An antibody Fv modelled against a HicA family toxin

A tryptophan, the only one in the protein, lay among the strands that formed the centre of this site, with basic side chains nearby. The target was a type II toxin-antitoxin system HicA family toxin from Hyphomicrobiales, and the binder was an antibody Fv.

Target sequence: MDKRDRFIAELRNEAKAQGLAFRVSKSKGKGGHATVWVGDRFTTLPSREIDPKTAAKIKKGLGLI

Starting design: VH: QVQLKESGPGLVAPSQSLSITCTVSGFSLTDYDASWIRQPPGKGLEWLGVIYDDGFVDYNSAFLSRLSISKDNSKSQVFLKMNSLQTDDTAIYYCVRNEDFALDVWGAGTTVTVSS VL: DVLMTQTPLSLPVSLGDQASISCRSSQSLVLSNGFIVLEWYLQKPGQSPQLLIYKVSNRFSGVPDRFSGSGSGTDFTLKINRVEAEDLGLYYCFQRFQRSATFGGGTKLEIK

Predicted complex (target, then binder):
């Protein structure tokens, strides 16, 4: 499991814990990025490791923290 | 060759329903999202909604009560259905491919006129 | 929903002029990863719209370098450095933020 997929799994578990819908897409039309939806919010994730500061910003923007 | 081709009824009476089929070629609907956008005569572009690669749909909130978007991945078709048409629903209706969130390939559009 | 205010509604120019078109959003469009889904489209007479700029400032393939986009947060600008006849038409900004998607009201770029 690469480090982005590990972060996506973390987001999924945290969304589930809060009763928020979770969706992810890695299809060809996303240009190598993953699009992640938590409830009504989305972000995109590059195919690389995400440092803790950026991870916290992402979680805050998705409404998880 | 990436193409989207809209096919609609042309003329529709008020209070009736609109059905438009978008047939896509050159890409898969499991790989790309597709949007519906309309343009009334002499007016600006109006986003109606998007169907995502996974089948989830976001709608323009103004149309939630009467708009339905669906697709058939195996037939390479995207569908728009709009109920309770009025004359101000007269417009060109576009089917559009999303590359990520960019509206990168547009169909030529199909003109729908709502008139008695 | 996010509202997009686009100005001016009409922009008369002479060929070779610099043109500038503005869009303002009713709230910040910055995603949690720092990106902004803000795009510019041109609709030439009798044609479907075509993508010019995506993610605020990136030119789409085949778009001349006289087109540039800029902005941040809530304020965005499309500039055309030296207007050519093929640039005339209707310009629209477009945003995606969360479940919202909105076009600006449009700007008609036309000859004085």

All structures and judgements of binding here came from computation, not measurement. Numbering is sequential along each chain, and binder residues are marked VH or VL. Each design carried one replacement and was compared with the current lead, initially the starting design.

(1) VL p.Gln98Asn, in CDR-L3, gave a better predicted binder. Like glutamine, asparagine packed against target Arg41 and hydrogen-bonded to the backbone of Phe42. The contacts did not explain the gain, although a shorter amide may hold the same bond with less flexibility. This design became the current lead.

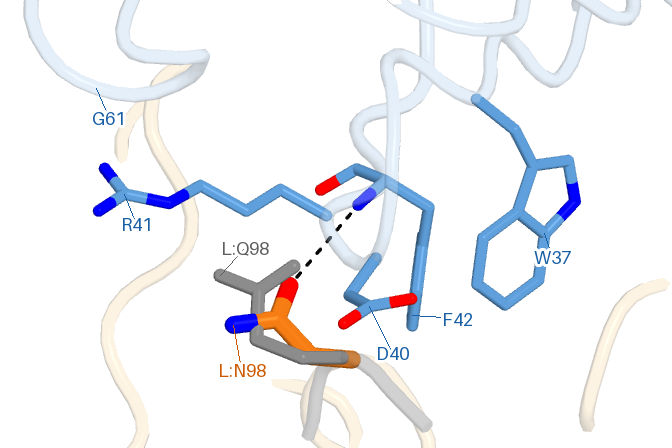
VL p.Gln98Asn beside target Asp40, Arg41 and Phe42, with the old side chain gray, the new one orange and target residues blue. Dashes in these pictures mark polar contacts in a single prediction; the text follows the consensus of the predictions, so the two can differ.

(2) VH p.Asp54Ser, in CDR-H2, was predicted to diminish binding sharply. Aspartate had formed a salt bridge with target Arg23, which neutral serine cannot do. The variant could not be placed reliably, suggesting that this charge pair helped anchor the Fv.

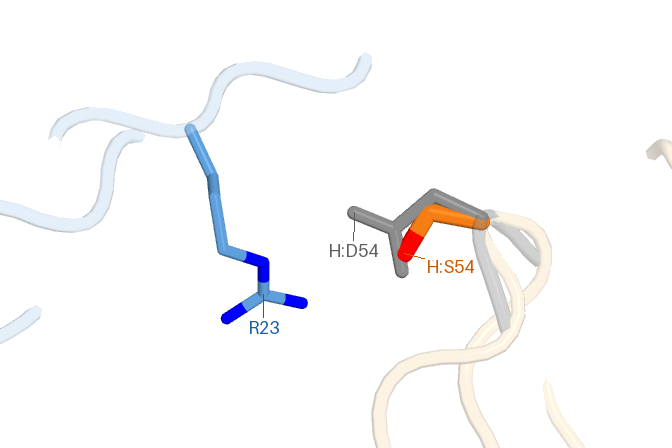
VH p.Asp54Ser laid onto the earlier design's pose, with target Arg23.

(3) With VH p.Tyr32Trp, in CDR-H1, the design ranked lower. Tyrosine had rested on target Gly29, and the larger indole reached Lys28 as well. However, VL Asn33 lost its packing against target Ile58, so the extra bulk may have shifted the Fv.

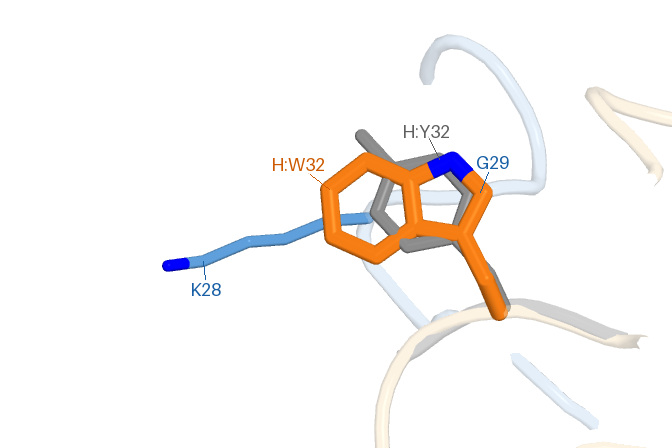
VH p.Tyr32Trp beside target Lys28 and Gly29.

(4) VH p.Phe56Tyr, in CDR-H2, produced a poorer predicted binder. Both rings lay against target Arg23, but the variant lacked the hydrogen bond from VL Asn98 to the target Phe42 backbone. The added hydroxyl gained no partner and perhaps disturbed the fit.

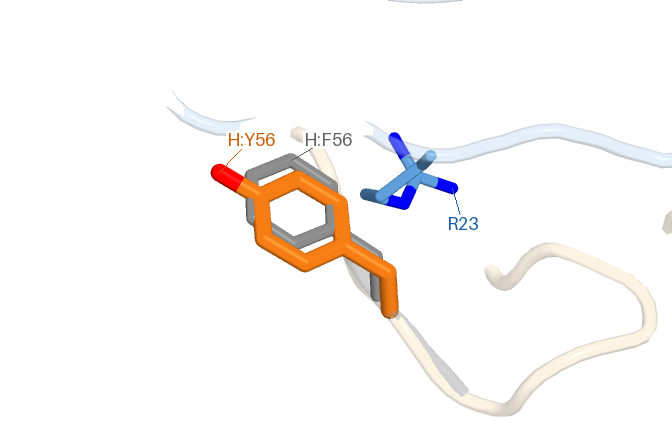
VH p.Phe56Tyr beside target Arg23.

(5) The CDR-H3 replacement VH p.Phe101Ile ranked far lower. Phenylalanine had packed against Thr35 and Phe42 on the target's strands, whereas isoleucine left the binding geometry uncertain. Hydrophobicity alone was apparently insufficient without the reach and flat face of the ring.

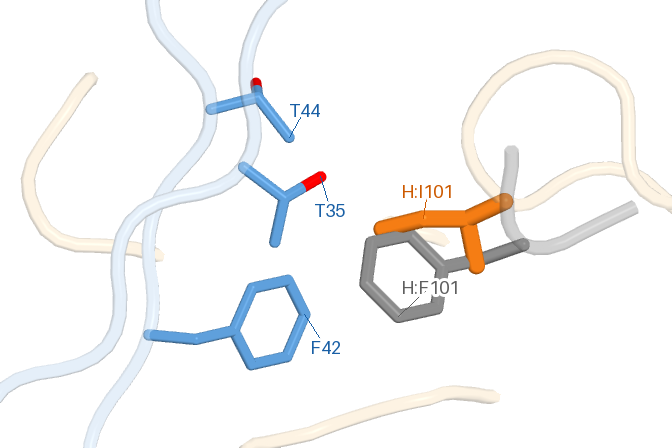
VH p.Phe101Ile with target Thr35, Phe42 and Thr44.

(6) After VL p.Leu31Met, in CDR-L1, predicted binding fell steeply. Leucine had leaned on target Phe42, and no dependable complex emerged with methionine. A compact, branched side chain probably suited that ring better than a long, flexible one.

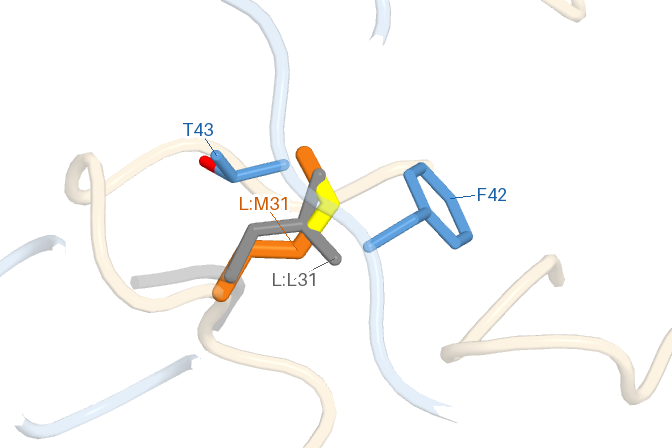
VL p.Leu31Met near target Phe42 and Thr43.

(7) VH p.Asp31Leu, in CDR-H1, made a much poorer predicted binder. Aspartate had packed against target Lys28, with hydrogen bonds involving backbone atoms to Ser27 and Gly29. Leucine retains a backbone, yet its complex could not be modelled with confidence. A small acidic residue plausibly suited this lysine-rich stretch better.

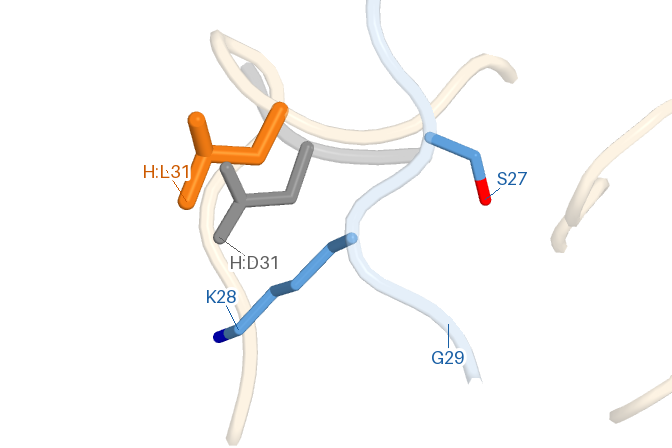
VH p.Asp31Leu with target Ser27, Lys28 and Gly29.

(8) The design bearing VL p.Arg99Val, in CDR-L3, ranked much lower. Arginine had lain against target Asp40 and formed a salt bridge with it. Valine has neither the length nor the charge to do this, which probably accounted for the lack of a credible pose.

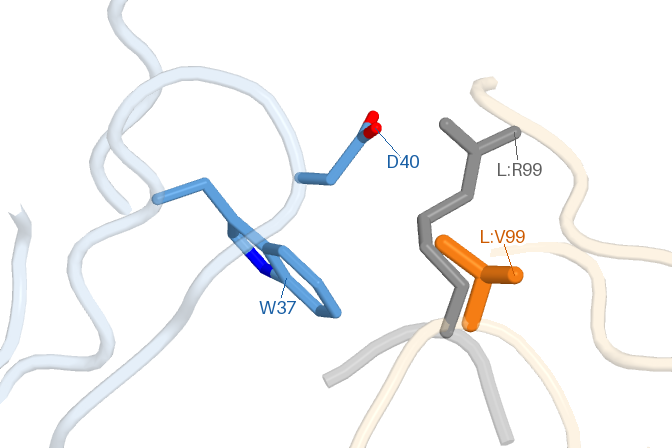
VL p.Arg99Val laid onto the earlier design's pose, with target Trp37 and Asp40.

(9) VL p.Asn98Tyr was predicted to diminish binding greatly. Asparagine's contacts with target Arg41 and the Phe42 backbone gave way to an unresolved interface. Since glutamine had also been accommodated, the position seemed to call for an amide rather than a bulky ring.

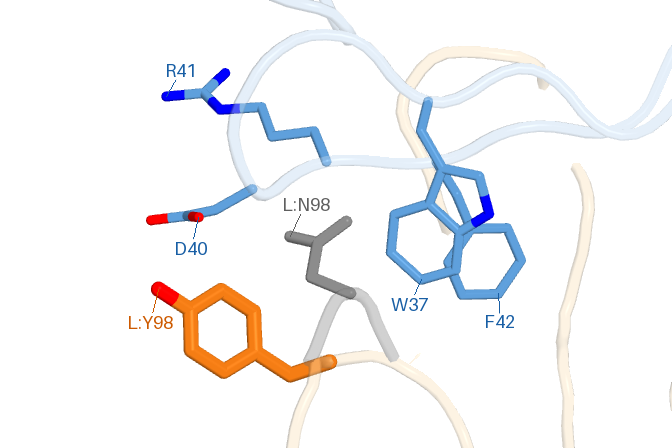
VL p.Asn98Tyr laid onto the earlier design's pose, with target Asp40, Arg41 and Phe42.

(10) VH p.Glu99Tyr, in CDR-H3, was predicted to boost binding. Glutamate had touched target Gly29 without forming a salt bridge, while tyrosine covered both Gly29 and Gly31. Glycines leave the backbone exposed, which likely offered the ring a surface to lie on. The replacement joined VL Asn98 in the current lead.

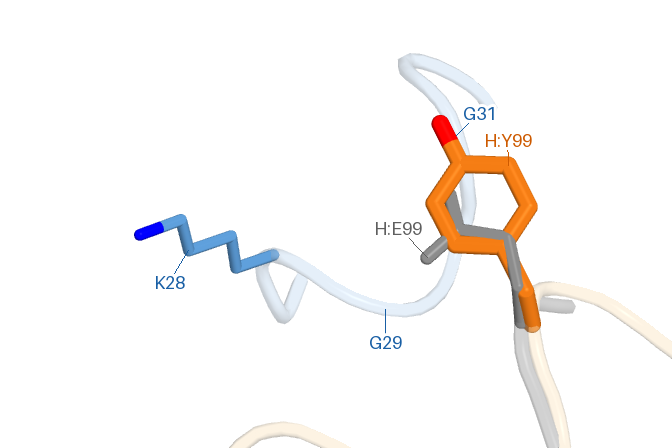
VH p.Glu99Tyr with target Lys28, Gly29 and Gly31.

(11) VH p.Phe56Asn ranked far lower. The ring that had covered target Arg23 was gone, and the Fv found no convincing placement. Taken with the milder loss for tyrosine, this suggested that the arginine favored an aromatic partner, preferably one without a hydroxyl.

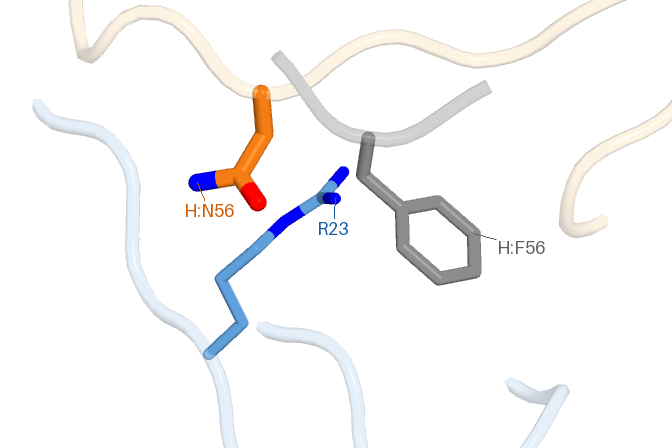
VH p.Phe56Asn beside target Arg23.

(12) With VL p.Phe35Arg, in CDR-L1, the design ranked higher. Phenylalanine had only grazed target Thr44, whereas the longer, flexible arginine packed against it. Elsewhere, VH Asp53 gained a salt bridge with target Lys30. Either change may have contributed, and the replacement was carried into the current lead.

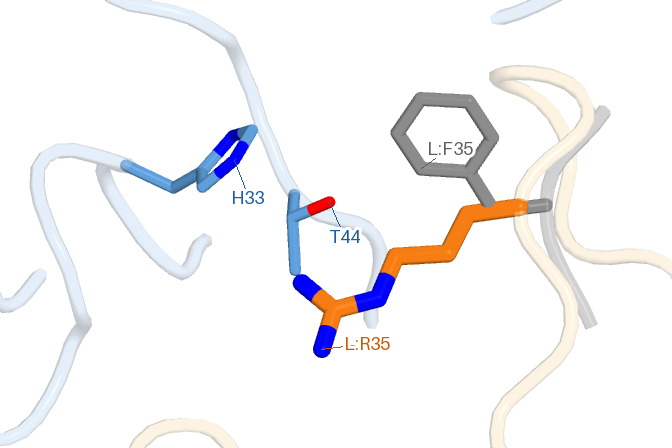
VL p.Phe35Arg near target His33 and Thr44.

(13) VH p.Tyr52Leu, in CDR-H2, yielded a far poorer predicted binder. Tyrosine had packed against target Trp37, which leucine scarcely reached, and the bridge from VH Asp53 to target Lys30 disappeared. New packing of VH Phe101 on target Thr44 and VL Arg96 on target Phe42 did not compensate. The tryptophan appeared to need a broad aromatic neighbour.

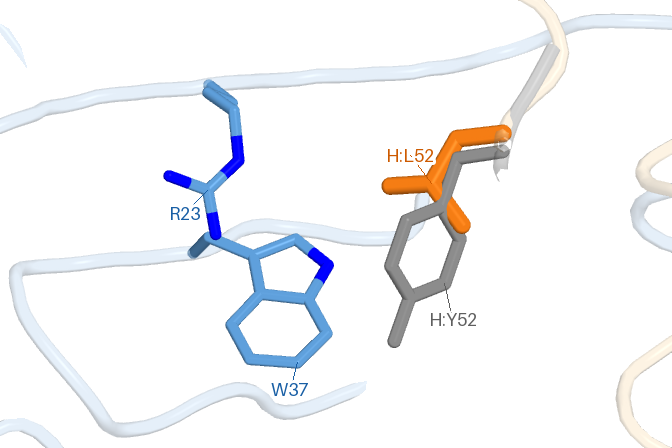
VH p.Tyr52Leu with target Arg23 and Trp37.

(14) VL p.Ser32Ala, in CDR-L1, left the ranking essentially unchanged. Serine had hydrogen-bonded to target Thr43 and packed against Ile58 and Gly61 in a helix. Alanine exchanged the bond for packing on Thr43 and added Leu62, apparently an even trade. The current lead kept serine.

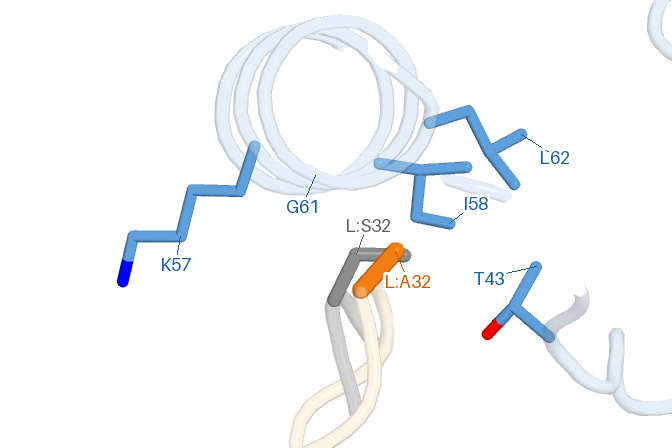
VL p.Ser32Ala among target Thr43, Ile58, Gly61 and Leu62.

(15) At the same position, VL p.Ser32Pro gave a better predicted binder. Proline touched target Thr43, Ile58, Gly61 and Leu62, just as alanine had, so the contacts alone did not separate them. Its ring may have filled this largely nonpolar patch more fully or stiffened the loop. This design became the current lead.

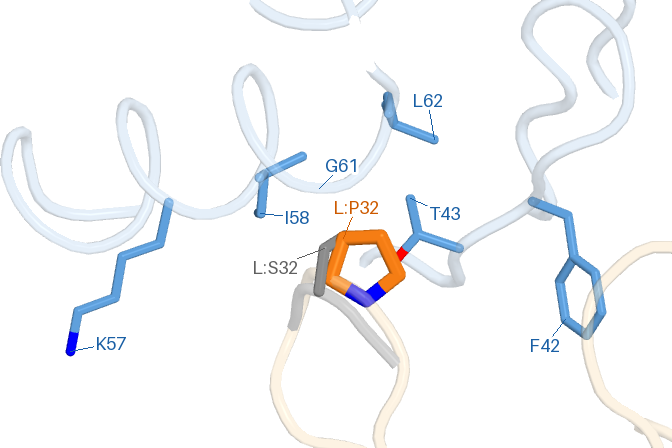
VL p.Ser32Pro among target Thr43, Ile58, Gly61 and Leu62.

(16) VH p.Tyr32Asn was predicted to diminish binding. In the current lead, tyrosine packed against target Lys28 and Gly29. Asparagine merely brushed Gly29, and the salt bridge between VH Asp53 and target Lys30 was lost. As tryptophan had also ranked lower, tyrosine's intermediate size seemed to fit best.

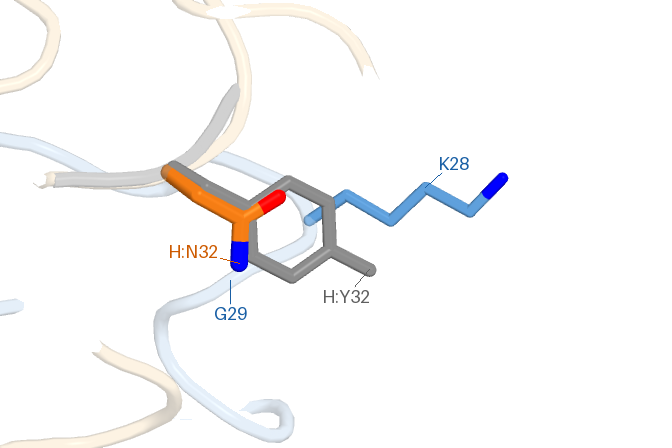
VH p.Tyr32Asn beside target Lys28 and Gly29.

The best design overall was that of paragraph 15, combining VH p.Glu99Tyr with VL p.Ser32Pro, p.Phe35Arg and p.Gln98Asn. It ranked far higher than the starting design, and its interface was predicted with confidence.

Final design: VH: QVQLKESGPGLVAPSQSLSITCTVSGFSLTDYDASWIRQPPGKGLEWLGVIYDDGFVDYNSAFLSRLSISKDNSKSQVFLKMNSLQTDDTAIYYCVRNYDFALDVWGAGTTVTVSS VL: DVLMTQTPLSLPVSLGDQASISCRSSQSLVLPNGRIVLEWYLQKPGQSPQLLIYKVSNRFSGVPDRFSGSGSGTDFTLKINRVEAEDLGLYYCFQRFNRSATFGGGTKLEIK

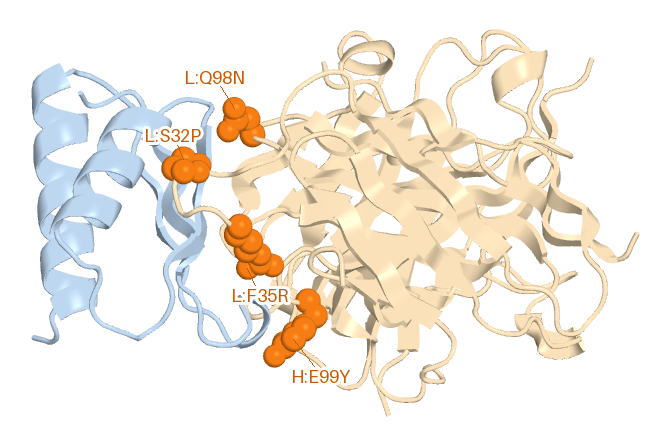
The whole final complex, with the target pale blue, the binder pale orange and side chains differing from the start as orange spheres.

Against this target, the predictions favored well-fitted nonpolar packing bordered by matched charges. On the strands, target Trp37 was best met by VH Tyr52, Phe42 by VH Phe101 and VL Leu31, and Arg23 by both the ring of VH Phe56 and the acid of VH Asp54. Target Asp40 called for the long, basic VL Arg99, and the Phe42 backbone for a short amide at VL 98. Along target Ser27 to Gly31, the preferred partners were VH Asp31 and tyrosines at VH 32 and 99, while VH Asp33 and Asp53 paired with Lys30. Proline at VL 32 suited the patch around target Ile58 and Leu62, and arginine at VL 35 suited Thr44, which also hydrogen-bonded to the unaltered VL Asn33. The predictions argued against removing the charge at VH 31, VH 54 or VL 99, exchanging the rings on target Trp37, Phe42 or Arg23 for nonaromatic side chains, placing methionine at VL 31, and adding bulk at VH 32, VH 56 or VL 98.